The target is the protein transport protein Sec31B: MTPGSKSQQPLEDIKALSWNRQVQHILSSAHPSGKAVVWDLRKNEPIIKVSDHSNRMHCSGLAWHPDVATQLVLCSEDDHLPVIQLWDLRFASSPLKVLESHSRGILSVSWSQADAELLLSSAKDNQILCWNLGSSEVVYKLPTLSSWCFDVQWCPRDPLVFSAASFDGWINLYSVMGRSWEVQQMRQADKV

The starting binder is an 88-residue minibinder: KVVRKSLKQLEKIYEKFKDDFEDDFISELKKILKENNGSDDDDDLFVEFEIPDDDDDDEKVEKIVLTILYLEFKSGSPEEFKKFVVRR

The two are predicted to dock like this:
């Protein structure tokens, strides 16, 4: 109700939220203006604003590092700047890394809790990519989808499995088998 | 911008905002930093950050610094702390 409302216009809608993994009262939000805001909810106030002045992006998603409480990734929904940025609040004048491979705006990111080097992304280019953050390389690329995947999530119970929700009404489950992906498809209502 | 604070300065800053943090936060942080860098002198060790170049006043910058340090402290990774400690 009062967060950011003093400093934001209606175009400053919040696109995504992510709770810090180590400090429960720290929350980050993604904003269309191209910034991420880190909040301390005990004080109901913004503390840190992260923005790349050189490469402003329409921030659509974010995720905190599973172990390093000062690191998070931001992704851009902008079709002309479809990048993922890795930030560390200790060096918050510019991103630590910029991941470039998607050809259209990014809709979702998910950071593996089991392997902090693995990041998933899905974008309007109908692709889901898995990245190794240490090398900044795409390590797996799923076959091109027929519809946008608006949400990707690592499975909490199986570190090699993730889900992808598509606008075609299907949820796909993927299991990593070495250098390839196996897929299981189901509709939400078909699950027993 | 680059912000640099000695452990002695951090103690003074902590006293301004101690209601926002755990009672033993800064003392435990200082202990960890001194043990990992072989120093007993609060003026010998500094922490250094690059934070956004906003038009924030000095008190807000101090709060940002403490918040970043607290996040790093909760990470529980002493090796990451070494990257931000400088001597002089």
């Amino acid at each position: 109700m009062t967060p950011g409302s003093k400093s934001q216009q209606p175009l400053e809608d919040i696109k995504a939220l992510s709770w810090n993994r180590q400090v429960q009262h720290i929350l980050s939000s993604a904003h269309p203006s191209g910034k991420a805001v880190v909040w301390d909810l005990r004080k109901n106030e913004p503390i840190i604003k992260v923005s790349d002045h050189s490469n402003r992006m329409h921030c659509s998603g974010l995720a905190w590092h599973p172990d390093v409480a000062t690191q998070l990734v931001l992704c851009s929904e902008d079709d002309h700047l479809p990048v993922i940025q890795l930030w560390d609040l200790r060096f918050a004048s510019s991103p630590l890394k910029v991941l470039e491979s998607h050809s259209r705006g990014i809709l979702s990111v998910s950071w593996s809790q089991a392997d902090a080097e693995l990041l998933l992304s899905s974008a309007k280019d109908n692709q889901i990519l898995c990245w190794n953050l240490g090398s900044s390389e795409v390590v797996y690329k799923l076959p091109t989808l027929s519809s946008w995947c608006f949400d990707v999530q690592w499975c909490p119970r199986d570190p090699l499995v993730f889900s992808a929700a598509s606008f075609d009404g299907w949820i796909n489950l993927y299991s990593v088998m070495g250098r390839s992906w196996e897929v299981q498809q189901m509709r939400q209502a078909d699950k027993v | 911008k680059v912000v640099r604070k000695s452990l002695k300065q951090l103690e003074k800053i902590y006293e301004k905002f101690k209601d926002d943090f755990e009672d033993d936060f800064i003392s435990e942080l200082k202990k960890i930093l001194k043990e990992n860098n072989g120093s007993d002198d609060d003026d010998d060790l500094f922490v250094e950050f690059e934070i956004p170049d906003d038009d924030d006043d000095d008190e807000k910058v101090e709060k940002i610094v403490l918040t970043i340090l607290y996040l790093e402290f909760k990470s529980g990774s002493p090796e990451e702390f070494k990257k931000f400690v400088v001597r002089r």

The site on the target combines nonpolar residues (V23, I26, I47, I48, A69, L89), charged ones (D40, K43, E45, D88) and a loop running from R90 to S93. The binder lays its third helix across the nonpolar residues and pairs its second strand with that loop. Every structure and every effect on binding described here is computed rather than measured.

## Variant 1

Binder E50, in the second strand, forms backbone hydrogen bonds with target R90 and A92, touches F91 and hydrogen-bonds to S93. T67, in the third helix, touches target I47. What do E50D and T67Y do together?

The pair is predicted to be strongly beneficial and becomes the incumbent, the best design so far. D50 keeps the hydrogen bonds but leaves F91. Y67 lies against target I26, D40 and I47 and hydrogen-bonds to D40. A ring that covers nonpolar surface while offering a hydroxyl plausibly explains the gain, though neither change is tested alone.

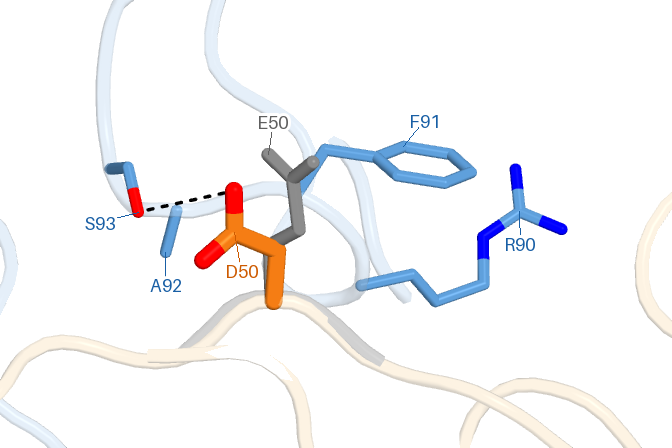
E50D beside target R90, F91, A92 and S93, with the old side chain gray, the new one orange and target residues blue. In every panel, a dashed line is a polar contact in that particular model; the text counts only contacts that most of the models share.

## Variant 2

Binder loop residue D54 only grazes target K49, while helical L71 rests on V23, I26 and A69. How do D54G and L71K fare?

They are predicted to be strongly deleterious, and the binder cannot be placed reliably. Putting a charge on a nonpolar patch is the likelier cause, although glycine may also loosen the loop.

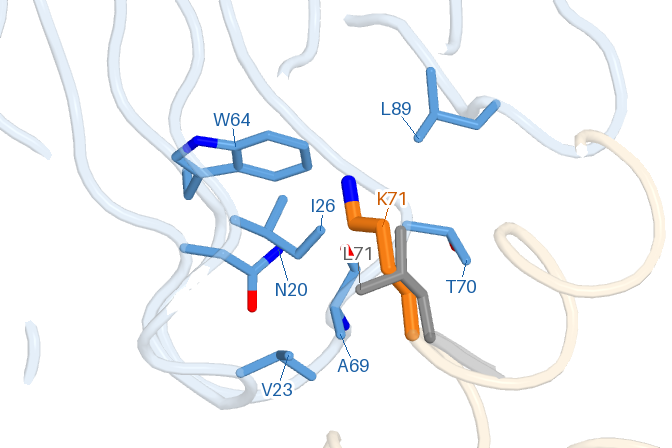
L71K, overlaid on the earlier pose, near target V23, I26 and A69.

## Variant 3

Binder F49, in the second strand, leans on target R90, and loop residue S75 hydrogen-bonds to the backbone of A69. What follows from F49D and S75K?

The effect is predicted to be strongly deleterious, with no trustworthy model of the complex. Aspartate lacks a broad face to lay against arginine, and lysine may be too long to replace serine's bond.

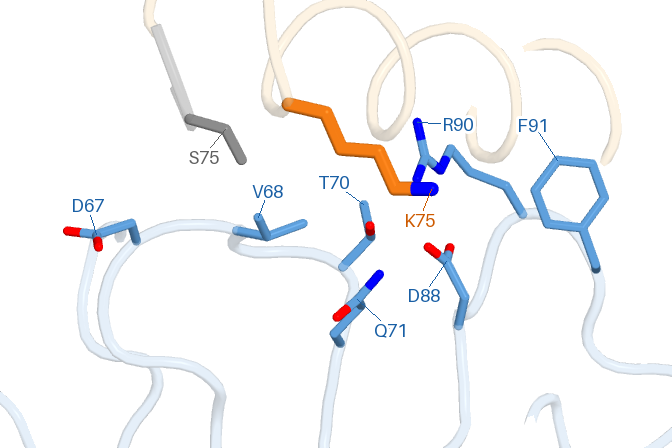
S75K, superposed on the earlier pose, near target D67, V68, T70 and R90.

## Variant 4

Binder F49 meets target R90, and Y67 covers I26, D40 and I47. What if they change through F49Q and Y67N?

This variant is predicted to be strongly deleterious, and its binding mode is uncertain. Two aromatic rings give way to smaller amides, which probably removes too much nonpolar surface.

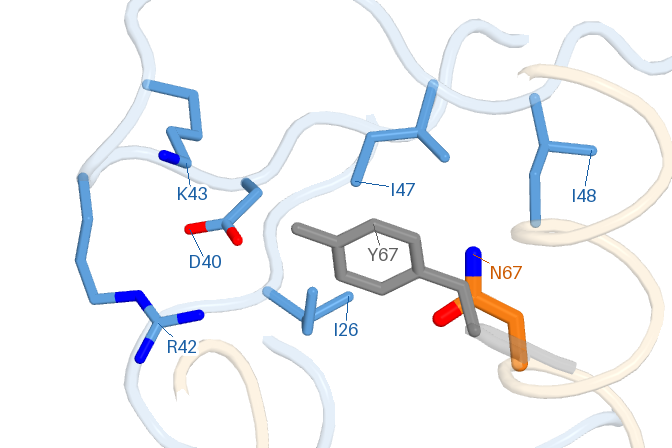
Y67N, set onto the earlier pose, near target I26, D40 and I47.

## Variant 5

Binder L71 sits on target V23, I26 and A69, and S75 bonds to the A69 backbone. What is the effect of L71F with S75D?

Together they are predicted to be strongly deleterious. F71 meets target I26, T70 and L89, while D75 touches V68 and A69 without the hydrogen bond. Binder Y67 loses I26 and Y70 loses V23, suggesting that the helix sits differently.

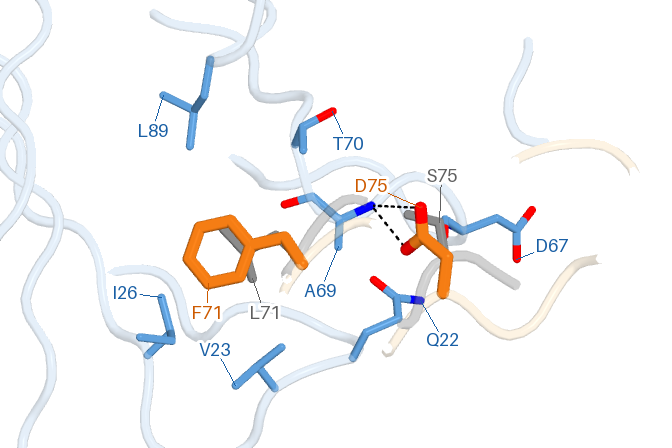
L71F and S75D among target V23, I26, A69, T70 and L89.

## Variant 6

In the third helix, binder I68 contacts target L89 and R90, and K74 contacts V23. How does the design respond to I68F and K74Y?

The response is predicted to be strongly deleterious. F68 adds target I48, but Y74 only brushes Q22 and V23. Binder Y67 loses I26, and both L71 and S75 lose their hold on A69. The added bulk may unseat the helix.

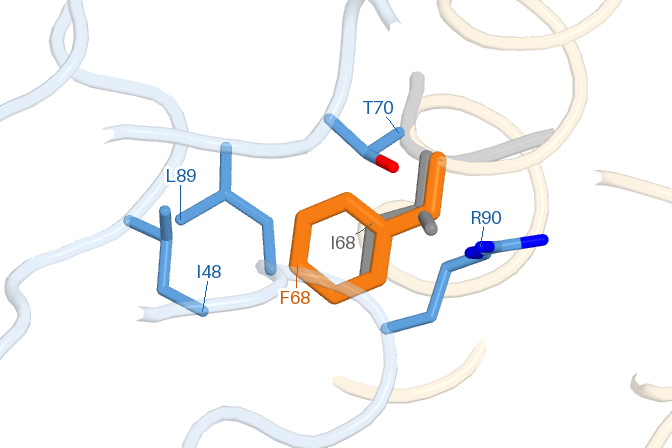
I68F beside target I48, T70, L89 and R90.

## Variant 7

Binder loop residue E22 touches target H25, L71 covers its nonpolar patch, and helical E72 forms a salt bridge with R90. What comes of E22H, L71E and E72Y?

The trio is predicted to be strongly deleterious, leaving no dependable placement. A charge at 71 and the loss of the acid facing R90 are both plausible causes.

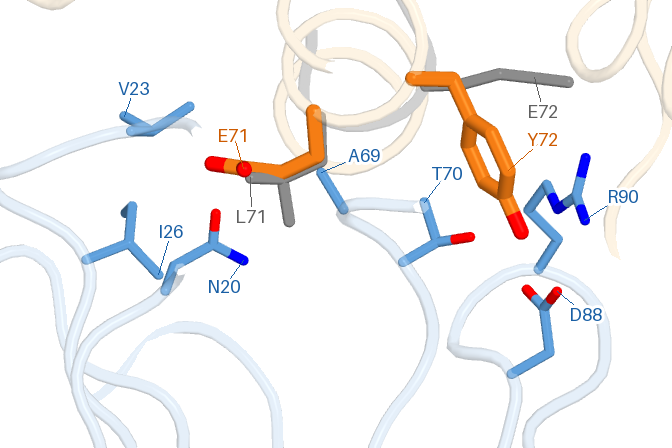
L71E and E72Y, overlaid on the earlier pose, near target V23, I26, A69 and R90.

## Variant 8

Binder F49 and D50 engage the target's R90 loop, while Y67 bonds to D40 and covers I26 and I47. What do F49L, D50L and Y67R bring?

They are predicted to be strongly deleterious. L49 still meets R90, and L50 keeps the backbone pairing and touches F91 but loses the S93 bond. R67 leaves I26 and forms salt bridges with target D40 and E45. These new charge pairs apparently cannot make up for what is lost.

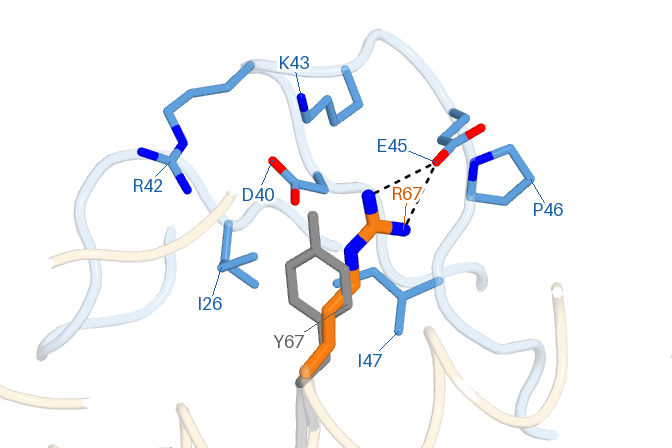
Y67R near target I26, D40, E45 and I47.

## Variant 9

Binder E22 lies against target H25, and K63, in the third helix, pairs with E45. What happens with E22F and K63I?

The changes are predicted to be strongly deleterious, and the complex is too uncertain to read. Isoleucine cannot keep the salt bridge, which may be part of the reason.

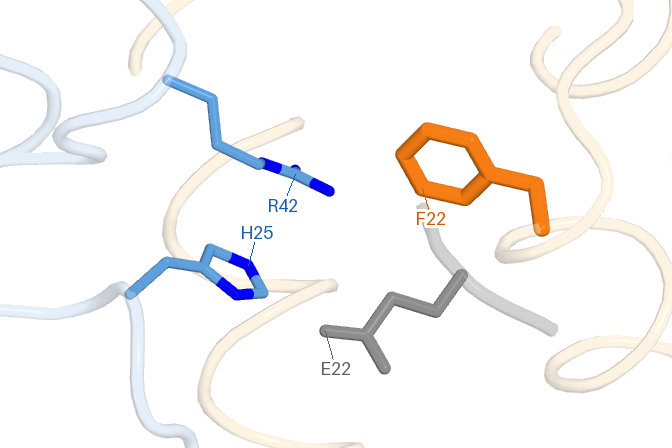
E22F, superposed on the earlier pose, near target H25 and R42.

## Variant 10

Binder F49 rests on target R90, whereas D55, in a loop, and F81, in the fourth helix, make no lasting target contact. How do F49L, D55Y and F81R fare?

This set is predicted to be beneficial, and all three changes enter the incumbent. L49 retains R90, and R81 makes no lasting contact either. Y55 lies against target I48 and hydrogen-bonds to the K49 backbone, while binder K60 gains a bond to the I47 backbone. The gain probably comes from this wider interface, though no change is isolated.

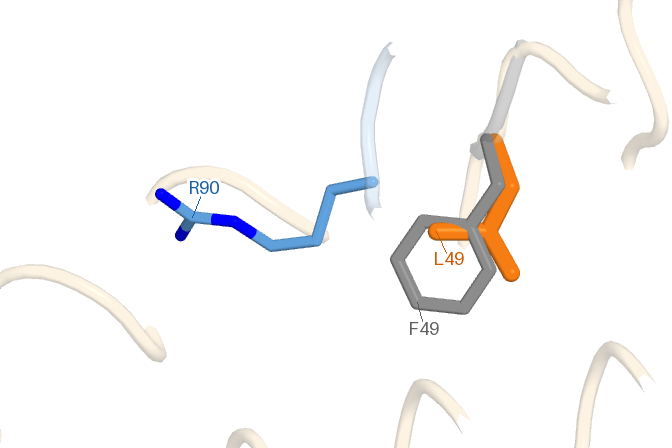
F49L beside target R90.

## Variant 11

Binder Y67 now contacts target D40 and I47, L71 contacts V23 and A69, and E72 pairs with R90. What results from Y67I, L71A and E72A?

The result is predicted to be strongly deleterious. I67 keeps only I47, A71 keeps only A69, and A72 hardly reaches the target. The shorter side chains give up a hydrogen bond, nonpolar contact and a salt bridge at once, which likely explains the drop.

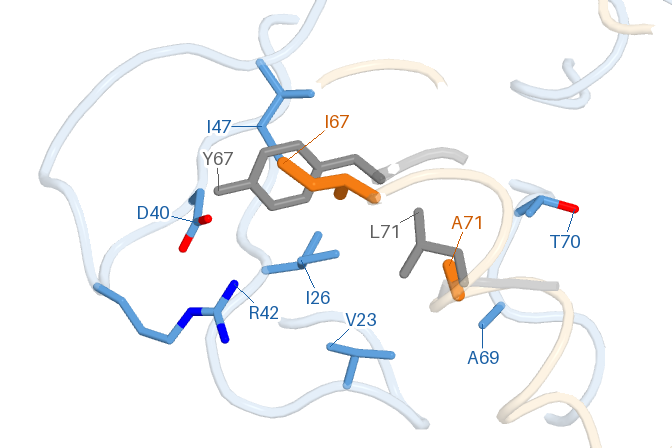
L71A and Y67I near target V23, D40, I47 and A69.

## Variant 12

Binder K60, in the third helix, bonds to the backbone of target P46 and I47, and Y67 bonds to D40 while touching I47. What about K60Y with Y67L?

The combination is predicted to be deleterious. Y60 preserves both backbone bonds, but L67 touches only I47. The missing D40 contact is the clearest suspect.

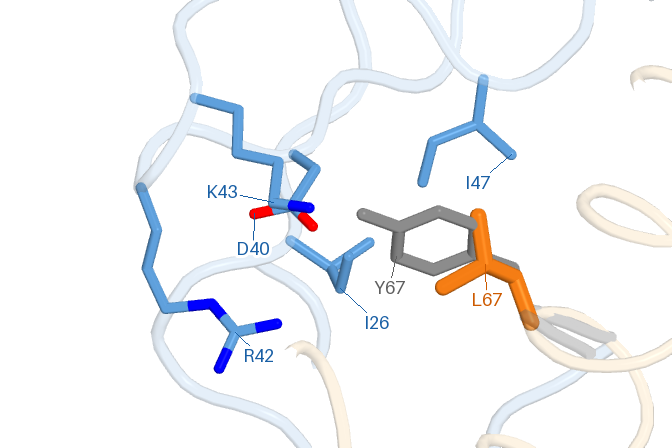
Y67L near target I26, D40 and I47.

## Variant 13

Binder D50 pairs with the target's R90 and A92 backbone, touches F91 and bonds to S93, while K60 bonds to P46 and I47. What do D50W and K60R do?

They are predicted to be neutral, so the incumbent stays. W50 keeps the backbone pairing and F91 but loses S93, and R60 makes no persistent contact. The lost bonds seem dispensable, unless the changes offset each other.

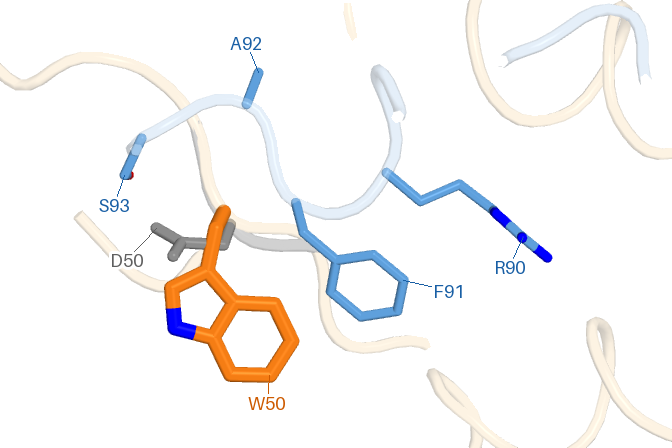
D50W beside target R90, F91, A92 and S93.

## Variant 14

Binder K63 forms a salt bridge with target E45, and S75 bonds to the A69 backbone. How do K63N and S75R compare with the incumbent?

They are predicted to be deleterious. N63 loses touch with the target, and R75 gives up the hydrogen bond while bringing positive charge close to R90. Both lost attraction and new repulsion could contribute.

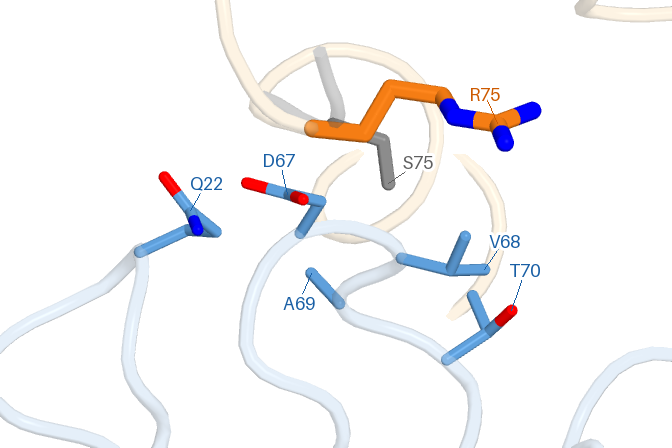
S75R near target D67, V68, A69 and T70.

## Variant 15

Binder D50 runs along the target's R90 to S93 loop, and E72 both leans on R90 and pairs with its charge. What is the effect of D50E and E72D?

The effect is predicted to be beneficial, and this variant becomes the incumbent. E50, the starting residue, makes the same contacts as D50, and D72 keeps just the salt bridge. Binder P52 gains target I48 and S75 gains V68, but G76 loses a backbone bond to D67 and E80 nears the like-charged D88. These contacts do not clearly explain the gain.

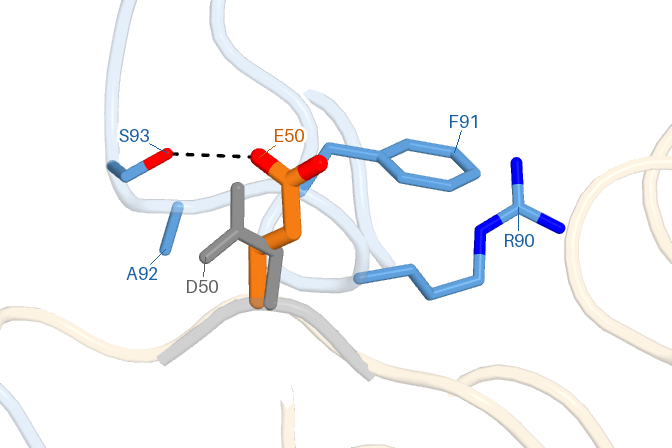
D50E beside target R90, F91, A92 and S93.

## Variant 16

Binder K74 touches target V23. E80, in the fourth helix, lies near D88 and holds R90 through a salt bridge and a backbone hydrogen bond. What follows from K74S and E80L?

The pair is predicted to be strongly deleterious, and no reliable complex emerges. Any relief from repulsion by D88 is probably outweighed by losing an acid at R90 and a long side chain over V23.

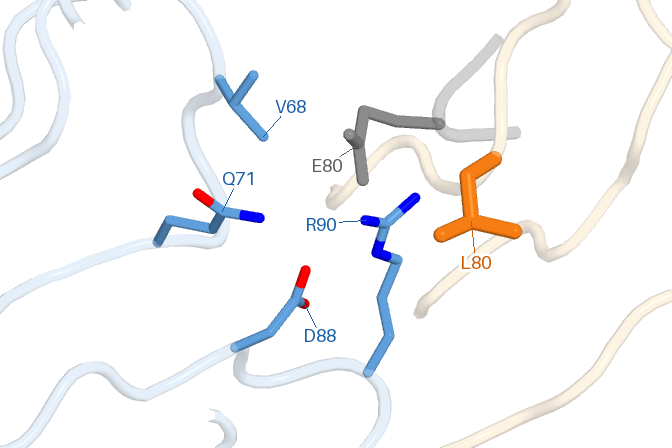
E80L, set onto the earlier pose, near target V68, Q71, D88 and R90.

## Variant 17

Binder Y55 engages target I48 and K49, Y67 engages D40 and I47, and I68 touches L89 and R90. What do Y55V, Y67E and I68T do?

They are predicted to be strongly deleterious. V55 no longer holds the target, and E67 still touches I47 but places a negative charge beside D40. T68 keeps both neighbors, so the two tyrosine replacements are the likelier causes.

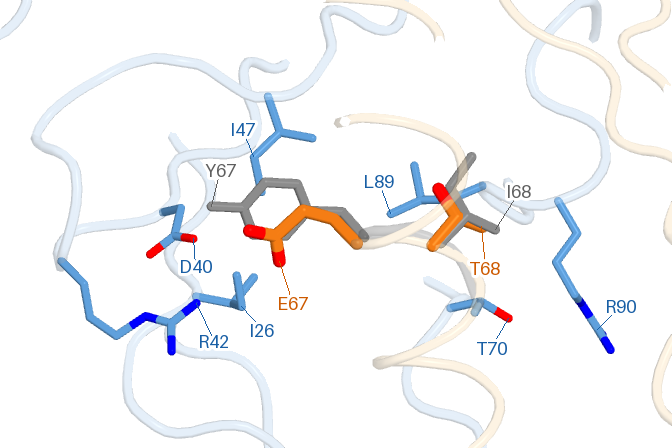
Y67E and I68T near target D40, I47, L89 and R90.

## The resulting design

The best design overall is variant 15, which carries F49L, D55Y, T67Y, E72D and F81R. Its interface is modelled with confidence, and it is predicted to be far better than the start.

Its sequence is: KVVRKSLKQLEKIYEKFKDDFEDDFISELKKILKENNGSDDDDDLFVELEIPDDYDDDEKVEKIVLYILYLDFKSGSPEERKKFVVRR

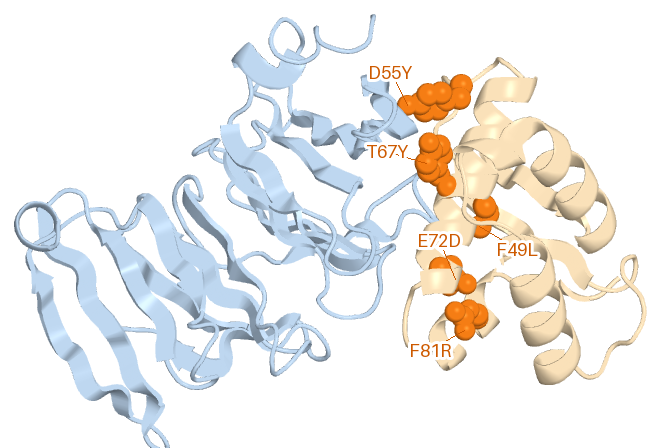
The final complex, with the target pale blue, the binder pale orange and the side chains that differ from the start as orange spheres.

## What the target wants

Because changes always come in groups, each preference is an inference. On the binder's third helix, the predictions favor tyrosine at 67 to span target I47 and D40, and medium-sized aliphatic residues at 68 and 71 for L89, V23 and A69. They also favor lysine at 63 facing E45, lysine at 74 over V23, and a small serine at 75 for the A69 backbone.

Around target R90, they favor acids at binder 72 and 80 and a nonpolar residue at 49. Position 50 pairs through its backbone and appears more tolerant of side-chain changes. Tyrosine at 55 extends the interface to target I48 and K49.

The predictions argue against replacing Y67, even with a residue that makes salt bridges. They also disfavor charge at 71 or 75, aromatic bulk at 68 or 71, polar residues at 49, and removing the acids that hold R90.